Interviewer: The target is a TetR/AcrR family transcriptional regulator from Gammaproteobacteria.

Target sequence: MQATTQSLIESGQVTDPESPRGRLLAQAAHLFKTKGYERTTVRDLAAAVGIQSGSIFHHFRTKEDILFAIMAETIHTITARMKAAVEAAHSPRDKVRALIRCELESIHGETSEAMTVLVYEWRSLSEARQAEILKMRDEYEQLWLGTLESARQSGQLDVNVPVLRRFLTGALSWTVFWYKPGGDMSLDDLADQALKLAIK

Starting minibinder sequence: MISYEEIKKIYDGLPDEDKEEFKEQMRKLALALSLDYFFYGDDEEIEDLIDVLQLFLASEDGDDEELEETLERYRRRRRRRRRR

Structure prediction before any mutation:
Amino acid sequence: MQATTQSLIESGQVTDPESPRGRLLAQAAHLFKTKGYERTTVRDLAAAVGIQSGSIFHHFRTKEDILFAIMAETIHTITARMKAAVEAAHSPRDKVRALIRCELESIHGETSEAMTVLVYEWRSLSEARQAEILKMRDEYEQLWLGTLESARQSGQLDVNVPVLRRFLTGALSWTVFWYKPGGDMSLDDLADQALKLAIK
Amino acid sequence: MISYEEIKKIYDGLPDEDKEEFKEQMRKLALALSLDYFFYGDDEEIEDLIDVLQLFLASEDGDDEELEETLERYRRRRRRRRRR
Repeated sequence: MQATTQSLIESGQVTDPESPRGRLLAQAAHLFKTKGYERTTVRDLAAAVGIQSGSIFHHFRTKEDILFAIMAETIHTITARMKAAVEAAHSPRDKVRALIRCELESIHGETSEAMTVLVYEWRSLSEARQAEILKMRDEYEQLWLGTLESARQSGQLDVNVPVLRRFLTGALSWTVFWYKPGGDMSLDDLADQALKLAIK
Repeated sequence: MISYEEIKKIYDGLPDEDKEEFKEQMRKLALALSLDYFFYGDDEEIEDLIDVLQLFLASEDGDDEELEETLERYRRRRRRRRRR
């Protein structure tokens, strides 16, 4: 278990993936991505984890509660992992690389199914829950912007930081069209290329 | 901006062997736009395009009742955003 993930479990921000509730969340994310949120029934979820449909109620009261938990836990995990990677990096250049590498991981790697569910479905939540999700997004963005601004102040960047972040968001997001996980280019290789575009 | 009906017309007009590839490209487009929109979205036309793509992808094998429910959900989502 990654140390960052274990810390989030201990603080209650993330469900233990080995628990019955955690297994339900993982299967729900997979089904919501592959079958669609609207088409996935409570019966589908129960069947996926090998329990009775009524037993879902012991974990979550509604399908929307499951959806929100997937989203919130995904943002918390991605943000915490990125923060840890930035803190572990020594140079401003390596900190910017950590930002890029972590975001590429969220799009293409281990958490990509939950990330897909998040960006597709957050507008399906109640207004109050949408506001909670956007607050978590703002914390993630502040990590990006703060780290890039520190690199600029140290002389490593000579660009408008909010504009650079917008360019990188677009460029990294667009890799879904052409990047093939498991192909000739690793995510580390891809991050190195994107870094060359962001910094001299 | 392109409508649901326009995308469906393009799709229905494709040879059967091209239909799955078209859907895959629309899935990638919806994902790329949704990633960007989550962080920086404030453009109503882009949000409409995302909704149209999601509707198209959700309706692939649904019957008329399921499609109508999906359409009503997207219309409700849009009304909540535009309240005055």

Every structure and outcome here is a model's prediction, not an experimental measurement.

How do the binder substitutions Q25N, F38Q and E47N together affect the bound state?

Designer: It is predicted to be greatly destabilised. In the parent, binder Phe38 on helix 2 nestles among the target's Leu118, Val119, Trp122, Ile133 and Arg137, with a backbone hydrogen bond to Arg137. Glutamine keeps only the packing with Val119 and Arg137. E47N removes a salt bridge to target Arg123, while binder position 25 just grazes the target either way. Lost burial and charge pairing could both contribute. The parent stays.

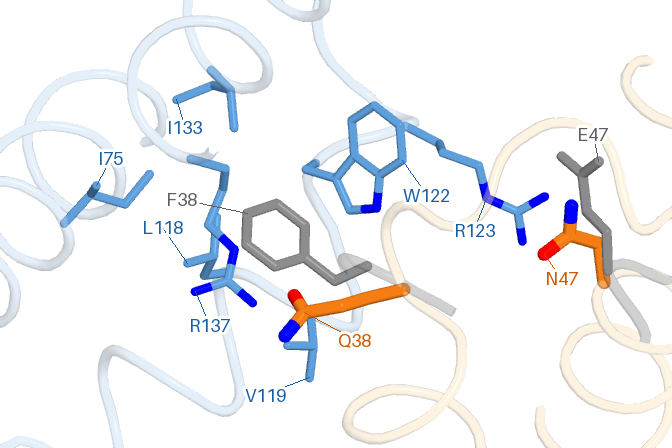
F38Q and E47N near target Val119, Trp122, Arg123 and Arg137, with old side chains gray, new ones orange and target residues blue. Each close-up shows one of several predicted models, with close polar atoms joined by dashes; the description keeps to bonds found in a majority of the models.

Interviewer: Which direction does binding move with S34A, D36Q and Y40F?

Designer: Predicted binding stays about flat, so the parent remains. Binder positions 34 and 36 keep their neighbours. Without the hydroxyl, binder Phe40 loses a hydrogen bond to target Glu141, but still rests against Arg166 and Thr169 and adds Arg165. That bond seems dispensable.

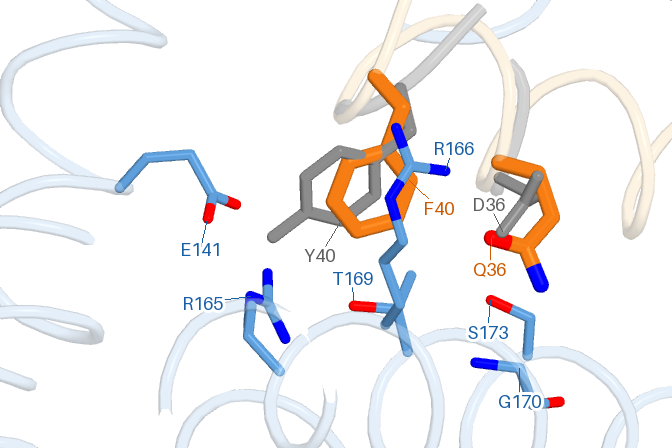
Y40F and D36Q beside target Glu141, Arg166, Thr169 and Ser173.

Interviewer: What is the expected affinity change for the L31M, S34T and R73I mutant?

Designer: A decrease is expected, and the mutant is dropped. Binder Met31 and Thr34 retain the old contacts, but binder Ala30 and Gln54 lose theirs with target Tyr120. R73I also removes a salt bridge to target Glu38. A disturbed fit around Tyr120 is plausible, though no substitution can be singled out.

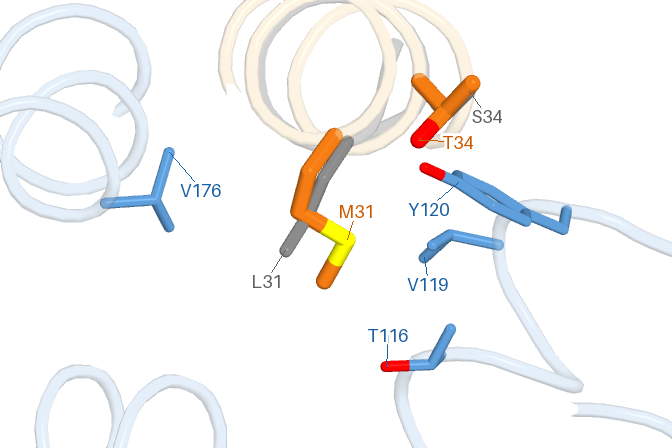
L31M and S34T with target Thr116, Val119, Tyr120 and Val176.

Interviewer: With E66L, R73M and R83Y, would the binder hold on more firmly?

Designer: No, about as firmly as before in the prediction, so none is kept. Binder Glu66 and Arg73 on helix 4 form salt bridges to target Arg39 and Glu38 respectively, and their replacements simply lean on those partners. Binder position 83 has no lasting contact either way. These bridges apparently add little over packing.

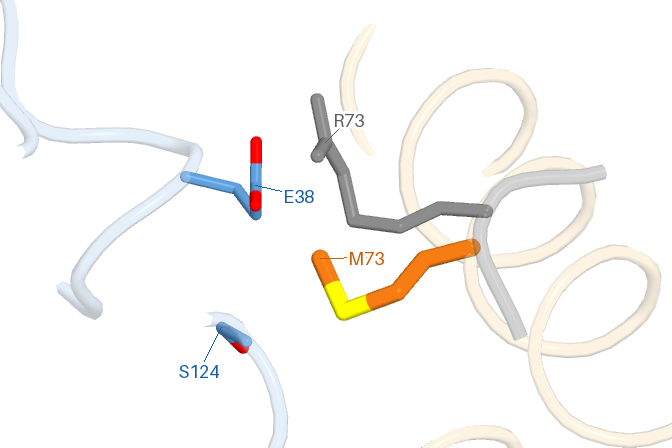
R73M near target Glu38 and Ser124.

Interviewer: Is A30H enhancing, neutral or detrimental for affinity?

Designer: Neutral, as modelled. Histidine lies against target Tyr120 as alanine does. Elsewhere, binder Phe39 reaches target Met115, while binder Gln54 loses its hydrogen bond to the Tyr120 backbone. The extra bulk brings no evident benefit, and alanine stays.

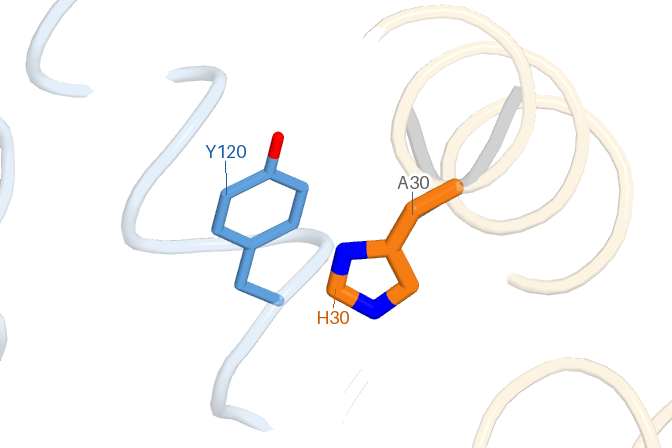
A30H beside target Tyr120.

Interviewer: How would you characterise the impact of L31V, F39Y and R73F on the bound state?

Designer: It is predicted to be essentially unaltered, leaving the parent in place. The shorter binder Val31 gives up target Thr116 and Val176 but keeps Tyr120. Binder Tyr39 sits like phenylalanine against target Arg137, Tyr140, Glu141 and Thr169, suggesting that either ring fits. Binder Phe73 touches target Tyr37 and Glu38 without the salt bridge, and binder Thr70 gains a hydrogen bond to Glu38.

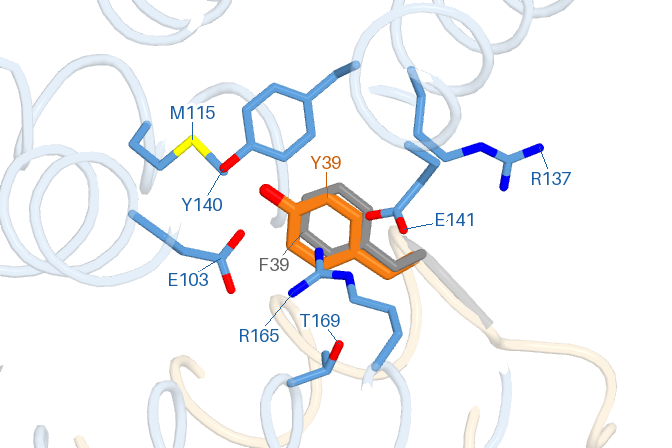
F39Y among target Arg137, Tyr140, Glu141 and Thr169.

Interviewer: Which way does binding go with L35Q, Y40L and D51V?

Designer: Downward, by prediction, so these are discarded. Binder Leu35 covers target Ile107, Met115, Val119 and Ser173, whereas glutamine reaches only Ile107 and Val119. A polar amide probably suits this largely greasy patch poorly. However, D51V also removes a salt bridge to target Arg123, and Y40L trades the target Glu141 hydrogen bond for a backbone bond to Arg166, so the cause is uncertain.

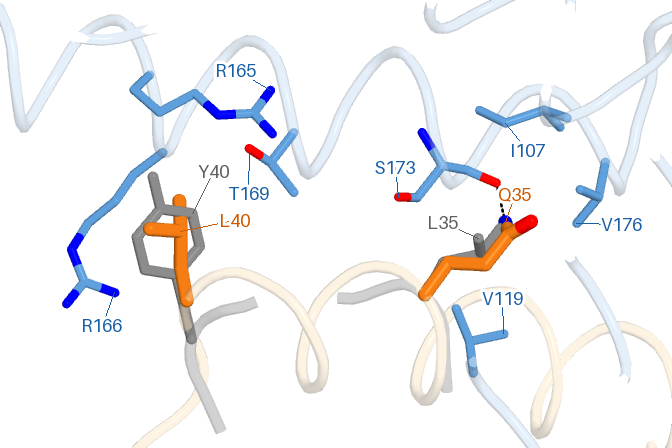
L35Q and Y40L near target Ile107, Val119, Arg166 and Thr169.

Interviewer: What affinity change do you expect from Y37D, F38E and F39Y?

Designer: A large predicted decrease, and the parent stands. Its Tyr37, Phe38 and Phe39 spread their rings over target residues including Trp122, Ile133 and Tyr140. The mutant cannot be placed reliably on the target, so its contacts are unknown. Putting carboxylates where rings lie against hydrophobic surface is a likely cost.

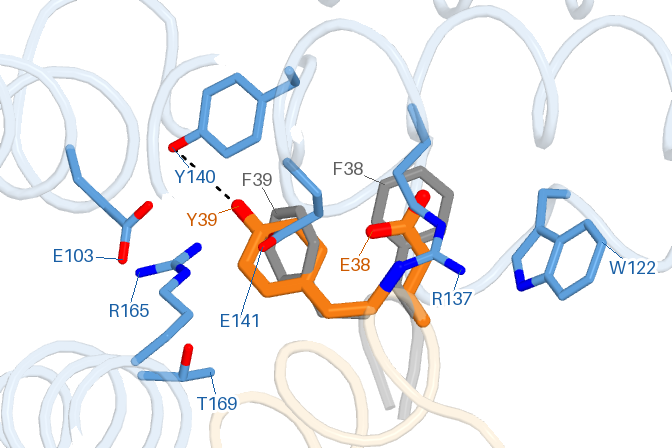
F39Y and F38E with target Trp122, Arg137, Tyr140 and Glu141.

Interviewer: Would R73N alone give a firmer hold?

Designer: No, the computed hold is much the same, and arginine stays. Asparagine still touches target Glu38, with a hydrogen bond replacing the salt bridge. Binder position 73 appears not to need a positive charge.

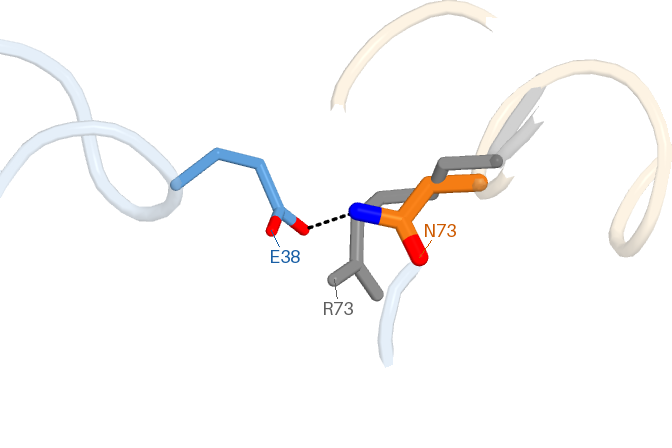
R73N beside target Glu38.

Interviewer: How would you classify the effect of L35Y, Y40N and D63N on affinity?

Designer: Enhancing, in the prediction, and this mutant becomes the parent. Binder Tyr35 occupies leucine's patch on the target. Binder Asn40 retains only target Arg166, and position 63, in a binder loop, has no stable contact before or after.

Binder Phe38 now reaches target Ile75, Phe39 meets target Met115, and Arg80 meets target Glu127, while binder Ala30, Leu31 and Ser34 leave target Tyr120. Helix 2 may be seating its rings better, but the credit belongs to the combination.

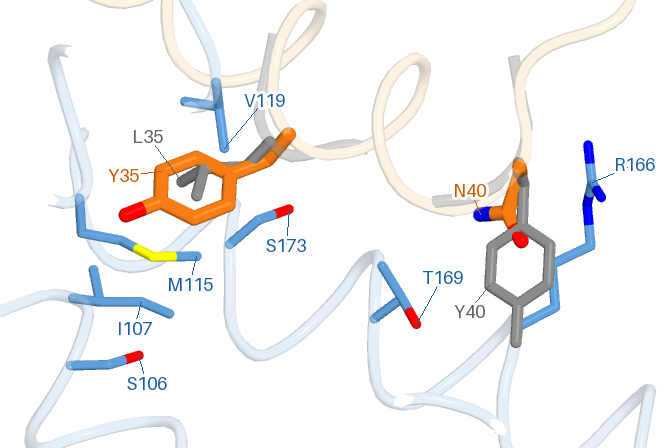
L35Y and Y40N with target Ile107, Met115, Val119 and Arg166.

Interviewer: What does F38W do to the bound state of this parent?

Designer: The modelled stability is about the same. Tryptophan keeps all of phenylalanine's target partners, including the backbone hydrogen bond to Arg137, although binder Phe39 loses target Met115. The pocket seems to accept either large aromatic. Phenylalanine stays.

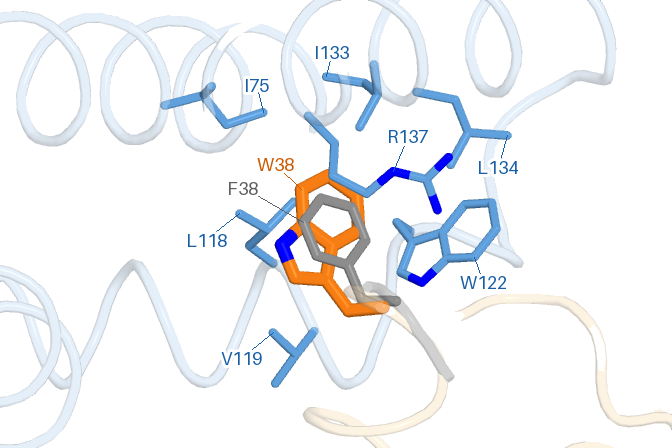
F38W among target Ile75, Leu118, Trp122, Ile133 and Arg137.

Interviewer: Where does binding move with Y35I?

Designer: Nowhere much, as predicted, and tyrosine is retained. Isoleucine keeps target Ile107, Val119 and Ser173 but misses Met115, and binder Phe38 loses target Ile75. Hydrophobic bulk at binder position 35 therefore seems sufficient, with neither the ring nor the Ile75 contact essential.

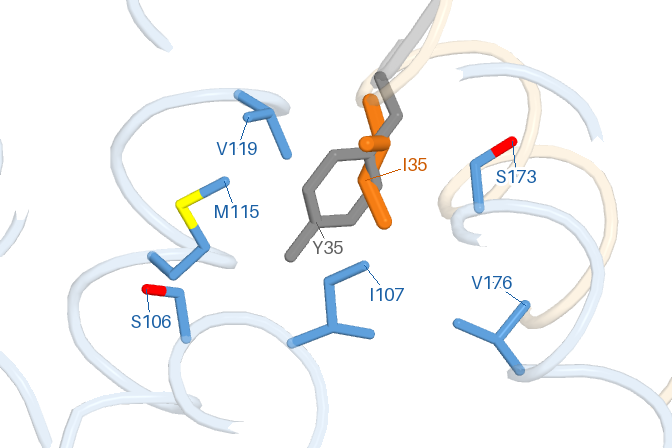
Y35I near target Ile107, Met115, Val119 and Ser173.

Interviewer: What is the expected affinity change with F38N, D51E and R80E?

Designer: A steep decrease is expected, so they are rejected. Binder Asn38 keeps the backbone bond to target Arg137 but packs only against Val119. Binder Glu51 loses the target Arg123 salt bridge despite keeping its charge, and Glu80 lets go of target Arg123 and Glu127. Every mutant with a polar replacement for binder Phe38 fares far worse, which points to hydrophobic filling of that pocket, although each carries other substitutions.

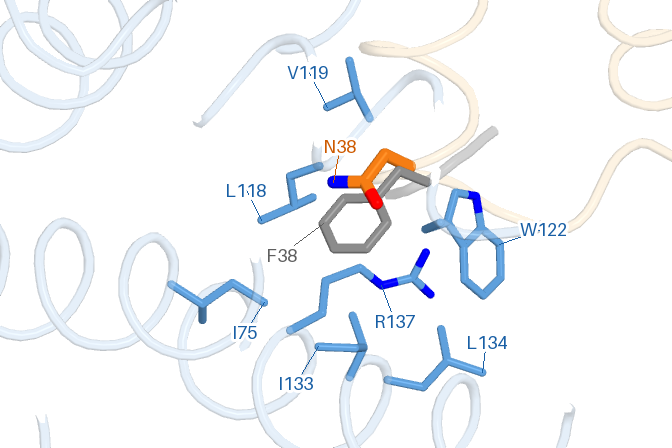
F38N with target Ile75, Val119, Trp122 and Arg137.

Interviewer: Would the binder grip more firmly with Y37Q?

Designer: No, less firmly, according to the model, so tyrosine stays. Its ring lies against target Trp122 and Arg123, while glutamine finds no consistent partner. This substitution stands alone, supporting the idea that a broad, flat side chain suits that surface.

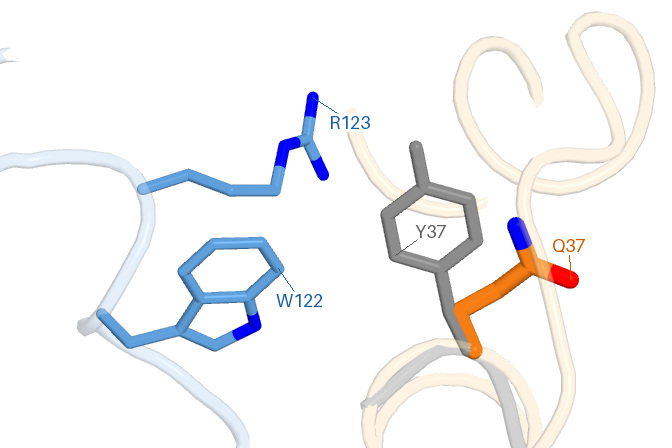
Y37Q beside target Trp122 and Arg123.

Interviewer: And Q54R: enhancing, neutral or detrimental?

Designer: Enhancing for predicted affinity, and it is kept. On binder helix 3, arginine preserves glutamine's packing and hydrogen bond to the backbone of target Tyr120, and adds a salt bridge to target Glu121. That pairing plausibly outweighs the nearby positive charge of target Arg123. Contacts also shift farther away: binder Gly62 and Asn63 engage target Arg39, while binder Glu66 and Arg73 lose their salt bridges.

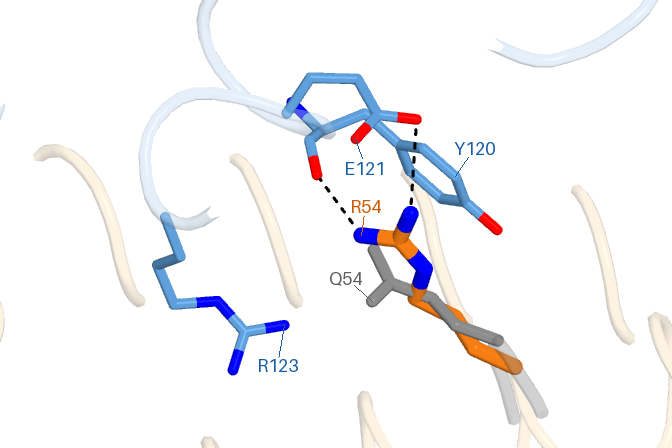
Q54R with target Tyr120, Glu121 and Arg123.

Interviewer: Which design is best overall?

Designer: The one carrying L35Y, Y40N, Q54R and D63N. It is predicted to be far better than the start, with a confidently modelled interface.

Final sequence: MISYEEIKKIYDGLPDEDKEEFKEQMRKLALALSYDYFFNGDDEEIEDLIDVLRLFLASEDGNDEELEETLERYRRRRRRRRRR

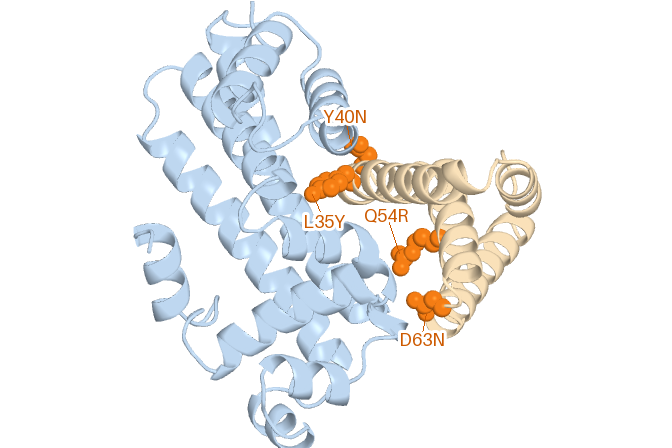
The final complex, with the target pale blue, the binder pale orange and side chains that differ from the start as orange spheres.

Interviewer: What does this target want from a binder?

Designer: The predictions favor a hydrophobic face on binder helix 2. That means phenylalanine or tryptophan at 38 for the pocket around target Trp122 and Ile133, tyrosine at 37, and a bulky hydrophobic residue at 35. Phenylalanine or tyrosine fits at 39, while 40 need not be aromatic.

On binder helix 3, they favor arginine at 54 facing target Glu121, and probably Glu47 and Asp51 facing target Arg123, though those acids are never changed alone. The salt bridges from helix 4 look replaceable. The main thing to avoid is an amide or acidic side chain at binder position 35, 37 or, above all, 38.